The target is a Fido domain-containing protein from the Bacteroidota/Chlorobiota group.

Target sequence: MIDLQIVEEYHNALIDQFGGNKGVRDIAGLEAALARPYMTFDQQDLYPTAIDKAAAVFESVIINHPFVDGNKRVAYLLLRLTLRDAHITMLASQIEKYDMAVSASMGHINFDQIKAWITQHSIKTQ

Starting nanobody, numbered sequentially along the chain: QVQLVESGGGVVQPGRSLRLSCAASGSTFSIIIMGWYRQAPGKQRELVASILVDDGSTNYADSVKGRFTISRDNSKNTMYLQMNSLKPEDTAVYYCYAYATSSGNLISGRLYGYWGQGTQVTVSS

Predicted starting complex, target first:
């Protein structure tokens, strides 16, 4: 489970370093976004792999827009940390990351397309 | 545990350039944000520039925009601050900093800040 207080700490650090306003605009939307990767149906994980979980939390933070500012940055940070815990390293360029995040925020790419993007721009490390 | 070592400070005339370096060692894979702060005599430490490691996004204090450029070399775990058109007001001790996670697990990972020892930059005629 992703800890709400830890995510707010990450958000505060990002705002302190990159600007914008601190604060959660929609606490229920934030809680829902952090819970999504760990949802089950019929006692089975809906998001069983690290890539599934990373895409789920990324998409939900983008769509739910729970923070006043910095939603794309937090979304991508949570994606990266989820993948890093599974020894998956992102190889995307700065432009590729930005284009993906904007496309997701505009509804131009869906959950499955986000997963495909992660797969295409990552490598498992050991 | 992350260790940061700055270098490249010195004394220069106004209008000249300096390039600061910050070499990172230890658990460098866990670094999320790096940046530079500075502290002038009698003043509080202030943010100069930051870089987000995973996408290279940057931010600058208004007082340095257009003159300073932050960059990072992943292959050497080294961050740079290119300081052009230096002014006497830029005189300060410059500190490298990094925010890093303490754990390889998102659920238990805490965010810790790490500071270098500082390097002096003096701009005077």
């Amino acid at each position: 489970m992703i800890d709400l207080q830890i995510v707010e700490e990450y958000h505060n650090a990002l705002i302190d370093q990159f600007g914008g306003n601190k604060g959660v605009r929609d606490i229920a939307g934030l809680e829902a976004a952090l819970a999504r990767p760990y949802m089950t149906f019929d006692q089975q994980d809906l998001y069983p792999t690290a890539i599934d979980k990373a895409a789920a939390v990324f998409e939900s933070v983008i769509i739910n827009h729970p923070f006043v500012d910095g939603n794309k940055r937090v979304a991508y940070l949570l994606l990266r940390l989820t993948l890093r815990d599974a020894h998956i390293t992102m190889l995307a360029s700065q432009i590729e990351k930005y284009d993906m995040a904007v496309s997701a925020s505009m509804g131009h790419i869906n959950f499955d397309q986000i997963k495909a993007w992660i797969t295409q721009h990552s490598i498992k490390t050991q | 545990q992350v260790q940061l070592v700055e270098s490249g400070g010195g004394v220069v005339q106004p209008g000249r350039s300096l390039r600061l370096s910050c070499a990172a060692s230890g658990s460098t894979f866990s670094i999320i944000i790096m940046g530079w702060y500075r502290q002038a005599p009698g003043k509080q430490r202030e943010l100069v520039a930051s870089i987000l490691v995973d996408d290279g996004s940057t931010n600058y204090a208004d007082s340095v925009k257009g003159r300073f450029t932050i960059s990072r070399d992943n292959s050497k775990n080294t961050m740079y601050l290119q300081m052009n058109s230096l002014k006497p007001e830029d005189t300060a001790v410059y500190y490298c900093y990094a925010y890093a996670t303490s754990s390889g697990n998102l659920i238990s990972g805490r965010l810790y800040g790490y500071w270098g020892q500082g390097t002096q930059v003096t701009v005077s005629s």

All structures and binding outcomes described here were computed rather than measured.

The mutant Asn59→His, Tyr99→Trp and Leu111→Trp roughly matched the starting design in predicted affinity, so the start remained the reference, the best design so far. In CDR2, His59 still lay against target Gln17 and Phe18 but lost a hydrogen bond to the Gln17 backbone. In CDR3, Trp99 left target Gln17 for Tyr10, Ala13 and Leu77, while Trp111 stayed on Tyr10. Added nonpolar contact may have offset lost hydrogen bonding.

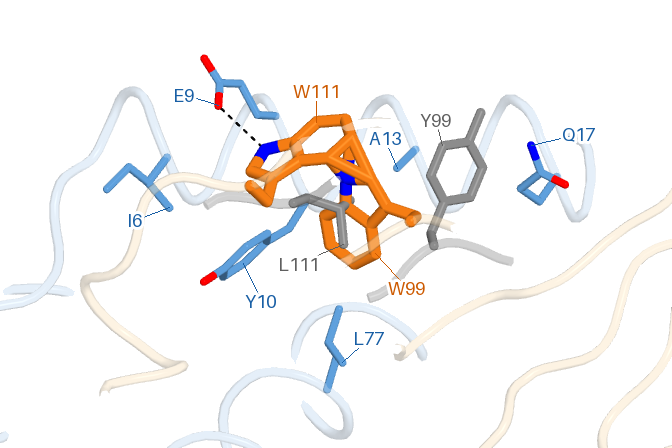
Leu111→Trp and Tyr99→Trp near target Tyr10, Ala13, Gln17 and Leu77, with old side chains gray, new ones orange and target residues blue. Each close-up shows one of several predicted models, with close polar atoms joined by dashes; some don't hold up in repeat predictions, and the text doesn't count them.

The binder was next modified by Asn59→Leu, and its predicted affinity fell. Leucine's side chain cannot make asparagine's hydrogen bond to the backbone of target Gln17. That may have mattered, but the mutant could not be placed reliably, and His59 had given up the same bond without a net penalty, though alongside other edits.

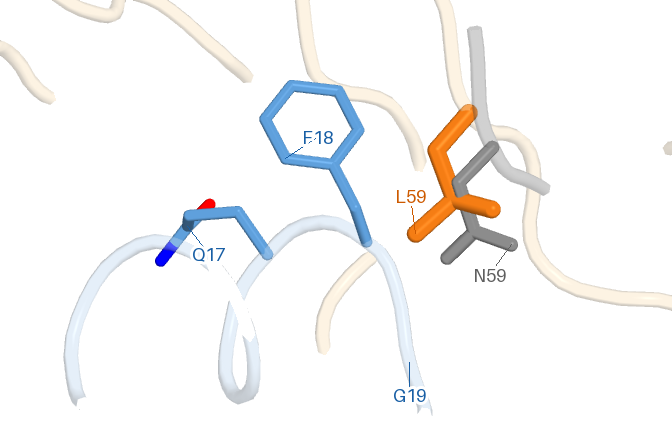
Asn59→Leu beside target Gln17, Phe18 and Gly19.

Carrying Asp54→Ile and Leu106→Ile, the binder was about unchanged in modelled binding, and the reference stood. Ile54 in CDR2 kept contact with target Arg80 but lost Tyr76 and a backbone hydrogen bond to Lys97. Ile106 in CDR3 behaved like the leucine, touching target Leu81 and bonding through its backbone to Asp85.

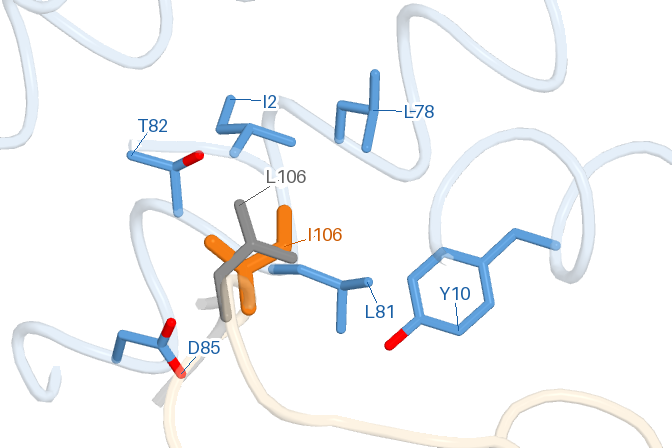
Leu106→Ile among target Ile2, Tyr10, Leu81 and Asp85.

The mutant Ile107→Val showed a large gain in predicted affinity and became the reference. This CDR3 isoleucine had only grazed target Met1 and Ile6, whereas valine settled against Met1. Elsewhere, binder Ile32 reached target Tyr10, and binder Asp55 formed a salt bridge with target Arg73, though some other contacts lapsed. So small a local change hardly explains the gain; perhaps the shorter side chain let the loops sit differently.

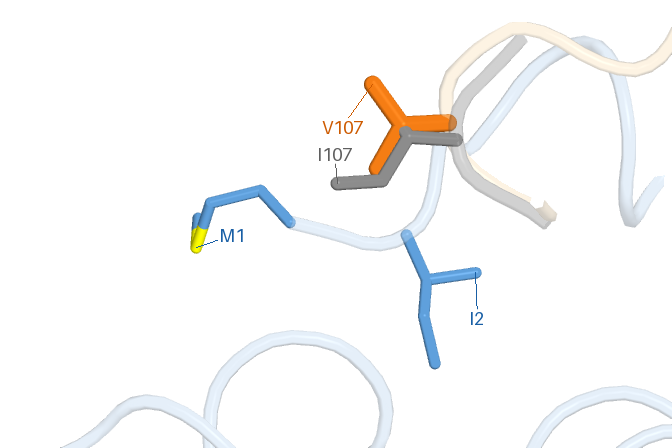
Ile107→Val next to target Met1 and Ile2.

With Leu52→Tyr, Val107→Met and Leu111→Met, computed affinity dropped. Tyr52 in CDR2 retained target Leu14, Phe18 and Arg73 and added a hydrogen bond to the Arg73 backbone. Met107 still met target Met1, while Met111 kept Tyr10 but lost Glu9. These modest changes did not clearly account for the drop.

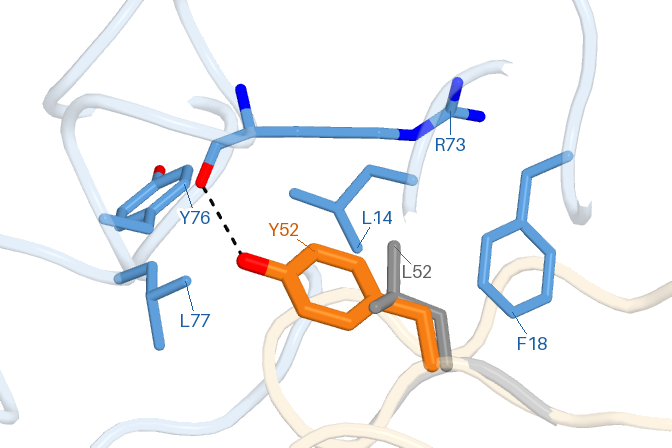
Leu52→Tyr among target Leu14, Phe18 and Arg73.

Bearing Ile33→Met and Leu52→Val, the binder was severely impaired in predicted binding relative to the reference. Met33 in CDR1 added target Leu14 to the contacts with Ala13, Gln17 and Phe18. Val52, however, kept only target Phe18, losing Leu14 and Arg73. Valine was plausibly too short to cover this patch, although neither edit was tested alone.

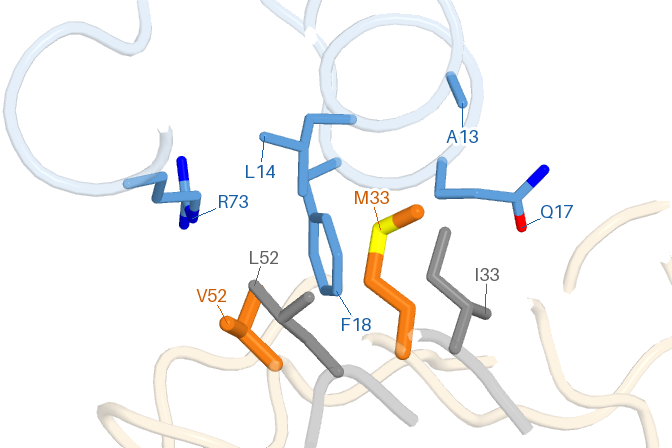
Ile33→Met and Leu52→Val facing target Ala13, Leu14, Gln17, Phe18 and Arg73.

The mutant Gly56→Ser and Gly104→His suffered a large loss of predicted affinity. Before and after, position 56 only brushed target Gln94, and position 104 only brushed target Asp85, although binder Asp55 lost its salt bridge to target Arg73. Glycine permits backbone angles that other residues disfavor, so either edit may have disturbed the shape of its loop.

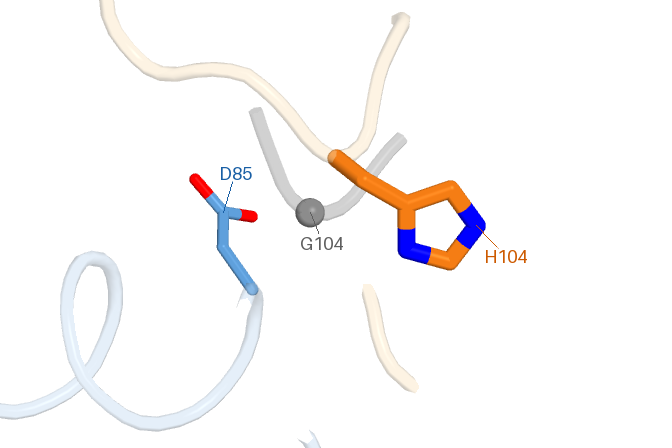
Gly104→His near target Asp85.

The edits Ser30→Gly, Ser57→Asp and Val107→Ser were made together, and modelled affinity rose, making this mutant the reference. In CDR2, Ser57 had hydrogen-bonded to target Arg73; Asp57 formed salt bridges with Arg73 and Lys97 and a hydrogen bond to Gln94. Gly30 and Ser107 made only glancing contact with the target. A carboxylate between two basic side chains is an attractive explanation, but the gain belonged to the three edits jointly.

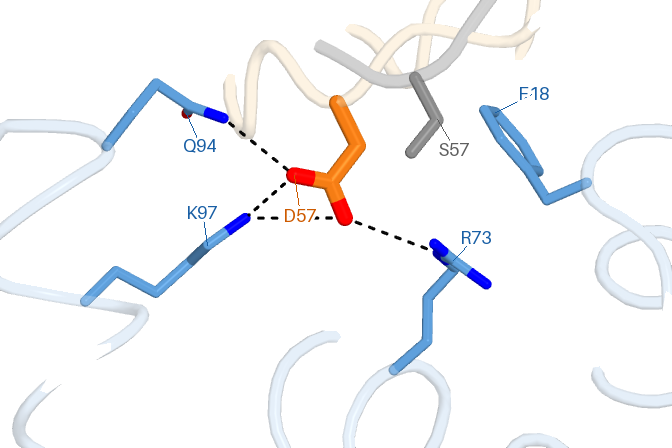
Ser57→Asp among target Phe18, Arg73, Gln94 and Lys97.

Carrying Ile33→Asp and Leu106→Lys, the binder was predicted to bind far more weakly than the reference. Ile33 had covered target Ala13, Leu14, Gln17 and Phe18, and Leu106 had nestled among target Ile2, Tyr10, Leu78 and Leu81. No dependable bound arrangement emerged for the mutant. Both edits brought charge to largely nonpolar surfaces, where shedding water would probably be costly.

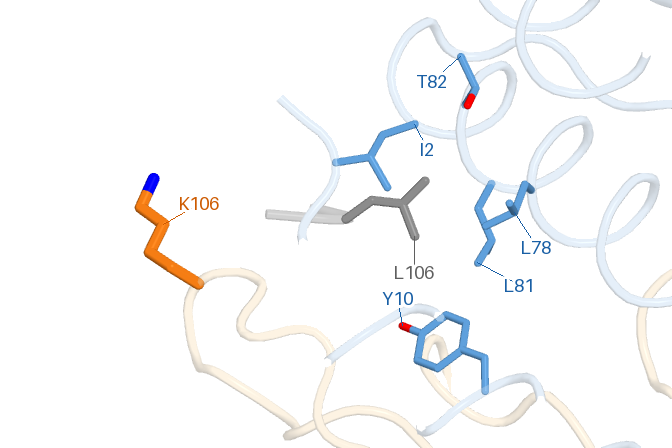
Leu106→Lys, overlaid on the reference's pose, with target Ile2, Tyr10, Leu78 and Leu81.

The mutant Ile32→Asp and Gly113→Leu gained predicted affinity and became the reference. In CDR1, Ile32 had scarcely reached target Leu77, whereas Asp32 lay against Tyr10, hydrogen-bonded to it and formed a salt bridge with Arg84. Binder Asp55 also acquired bonds to target Arg80 and Gln94. Position 113 had no persistent target contact with either residue, so Asp32 seemed the likelier contributor, though an indirect effect of Leu113 remained possible.

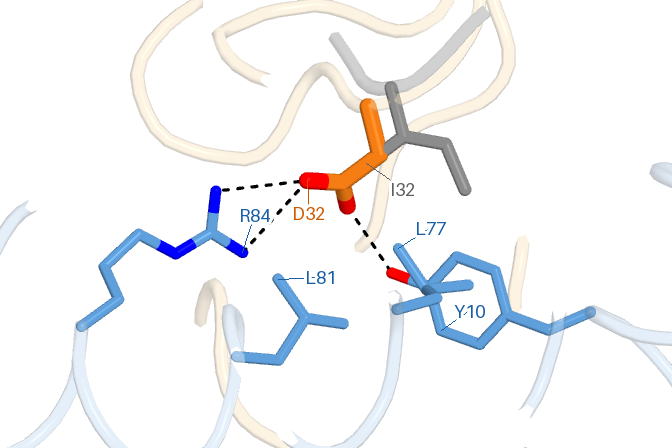
Ile32→Asp with target Tyr10, Leu77, Leu81 and Arg84.

When Ser50→Gln and Asp54→Glu were introduced in CDR2, computed affinity fell sharply. Ser50 had hydrogen-bonded to the side chain of target Gln17; Gln50 bonded to its backbone instead, and binder Tyr37 lost its own bond to Gln17. Glu54 gained a salt bridge with target Arg80, but neighboring binder Asp55 lost a bond to target Gln94. The longer side chains may have upset existing polar networks.

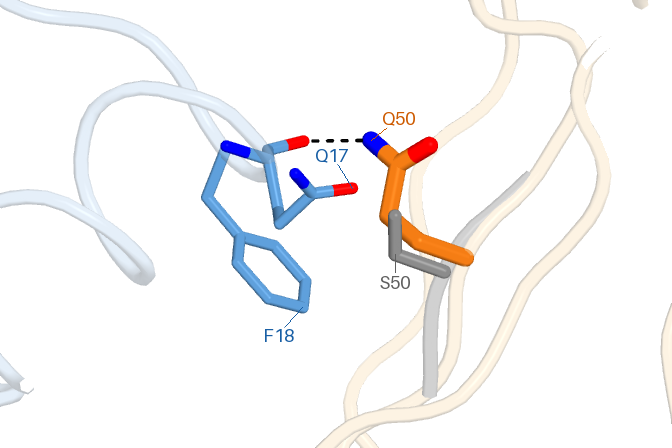
Ser50→Gln beside target Gln17 and Phe18.

With Ile33→Val alone, the binder was impaired in modelled binding. Isoleucine had rested on target Ala13 and Leu14, while valine touched Gln17 instead, and binder Asp55 lost a hydrogen bond to target Gln94. Removing one carbon apparently left the side chain too short for that nonpolar stretch of helix.

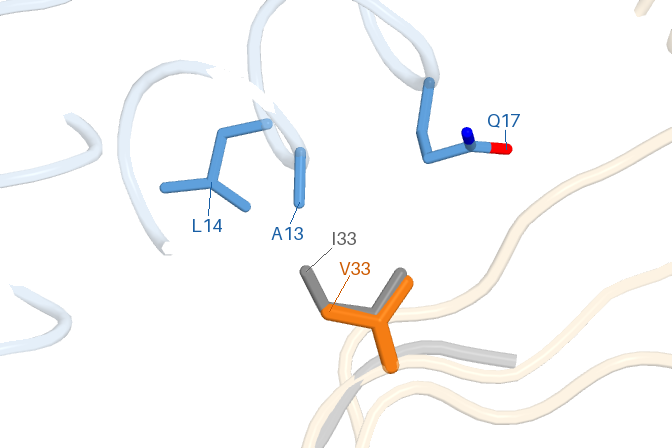
Ile33→Val facing target Ala13, Leu14 and Gln17.

The single mutant Leu106→Lys showed a large loss of predicted affinity. Lysine preserved the main-chain hydrogen bond with target Asp3 and the contacts with Ile2 and Leu81, but lost Tyr10 and Leu78 and brought its positive charge near Arg84. Poorer hydrophobic packing and charge repulsion probably both contributed. This edit could therefore have explained much of the earlier loss seen together with Ile33→Asp.

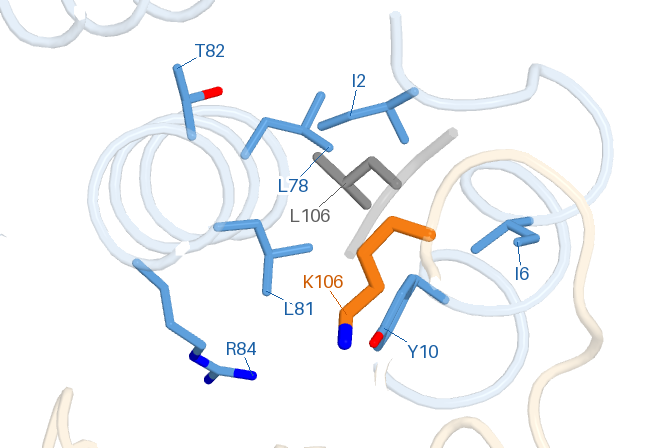
Leu106→Lys among target Ile2, Tyr10, Leu78, Leu81 and Arg84.

The binder was then modified by Ile51→Thr, Leu106→Tyr and Leu111→Ile, and its expected affinity fell steeply. Tyr106 gained target Ile6 and a hydrogen bond to Thr82, but lost Tyr10 and the main-chain bond with Asp3. Position 51 still only skimmed target Phe18, and Ile111 added target Ile6 to its contacts with Glu9 and Tyr10. The bulky ring may have displaced CDR3, although its effect was not isolated.

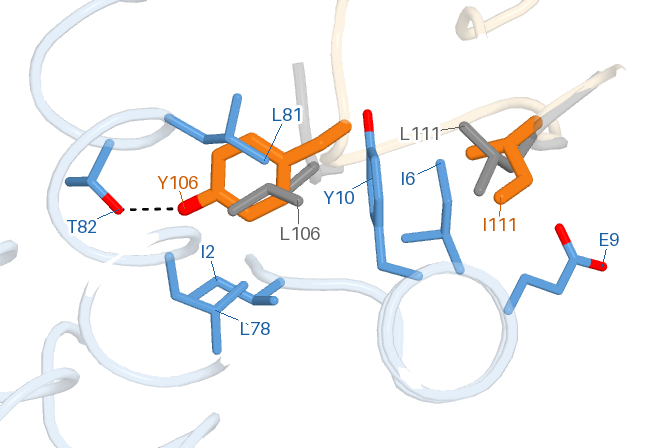
Leu106→Tyr and Leu111→Ile with target Ile6, Glu9, Tyr10, Leu81 and Thr82.

Carrying Ser50→Leu, Asp57→Asn and Leu106→Ile, the binder was much poorer than the reference in predicted binding. Leu50 gave up the hydrogen bond to target Gln17. Neutral Asn57 bonded to target Gln94 but lost the salt bridges to Arg73 and Lys97. Ile106 exchanged target Tyr10 and Leu78 for Ile6. Since Ile106 had been tolerated earlier, the polar losses seemed likelier causes, though the contacts of position 106 had changed since then.

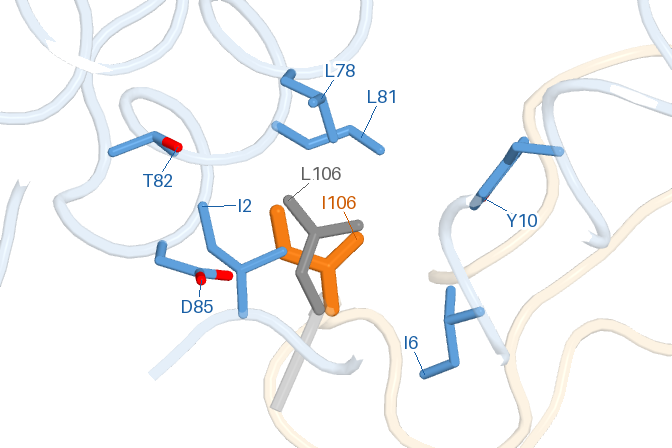
Leu106→Ile among target Ile2, Ile6, Tyr10, Leu78 and Leu81.

The best design overall was thus the reference established by Ile32→Asp and Gly113→Leu. It also carried Ser30→Gly, Ser57→Asp and Ile107→Ser, the last reached by way of valine. Its interface was modelled with confidence, and its predicted binding was far better than that of the start.

Final sequence: QVQLVESGGGVVQPGRSLRLSCAASGSTFGIDIMGWYRQAPGKQRELVASILVDDGDTNYADSVKGRFTISRDNSKNTMYLQMNSLKPEDTAVYYCYAYATSSGNLSSGRLYLYWGQGTQVTVSS

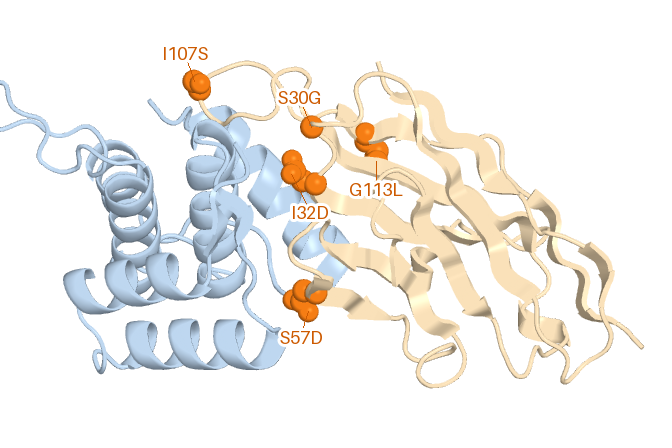
The final complex, with the target pale blue, the binder pale orange and side chains that differ from the start as orange spheres.

Taken together, the predictions favored a binder with well-fitted aliphatic side chains on the target's nonpolar patches: Leu106 among target Ile2, Tyr10, Leu78 and Leu81, Ile33 on target Ala13 and Leu14, and probably Leu52 on target Leu14 and Phe18. They also favored designs with aspartates facing the target's basic residues, with binder Asp32 at Arg84, Asp55 at Arg80 and Lys97, and Asp57 at Arg73 and Lys97, although none was tested alone. The best design kept hydrogen bonds from binder Tyr37, Ser50, Asn59 and Tyr97 to target Gln17, along with a small residue at binder position 107 and glycines at 56 and 104.

The predictions argued most directly against lysine at binder position 106, a shorter side chain at 33 and leucine at 59. Combined edits also cautioned against charge at 33, an aromatic ring at 106, larger residues at 50 and loss of the charge at 57.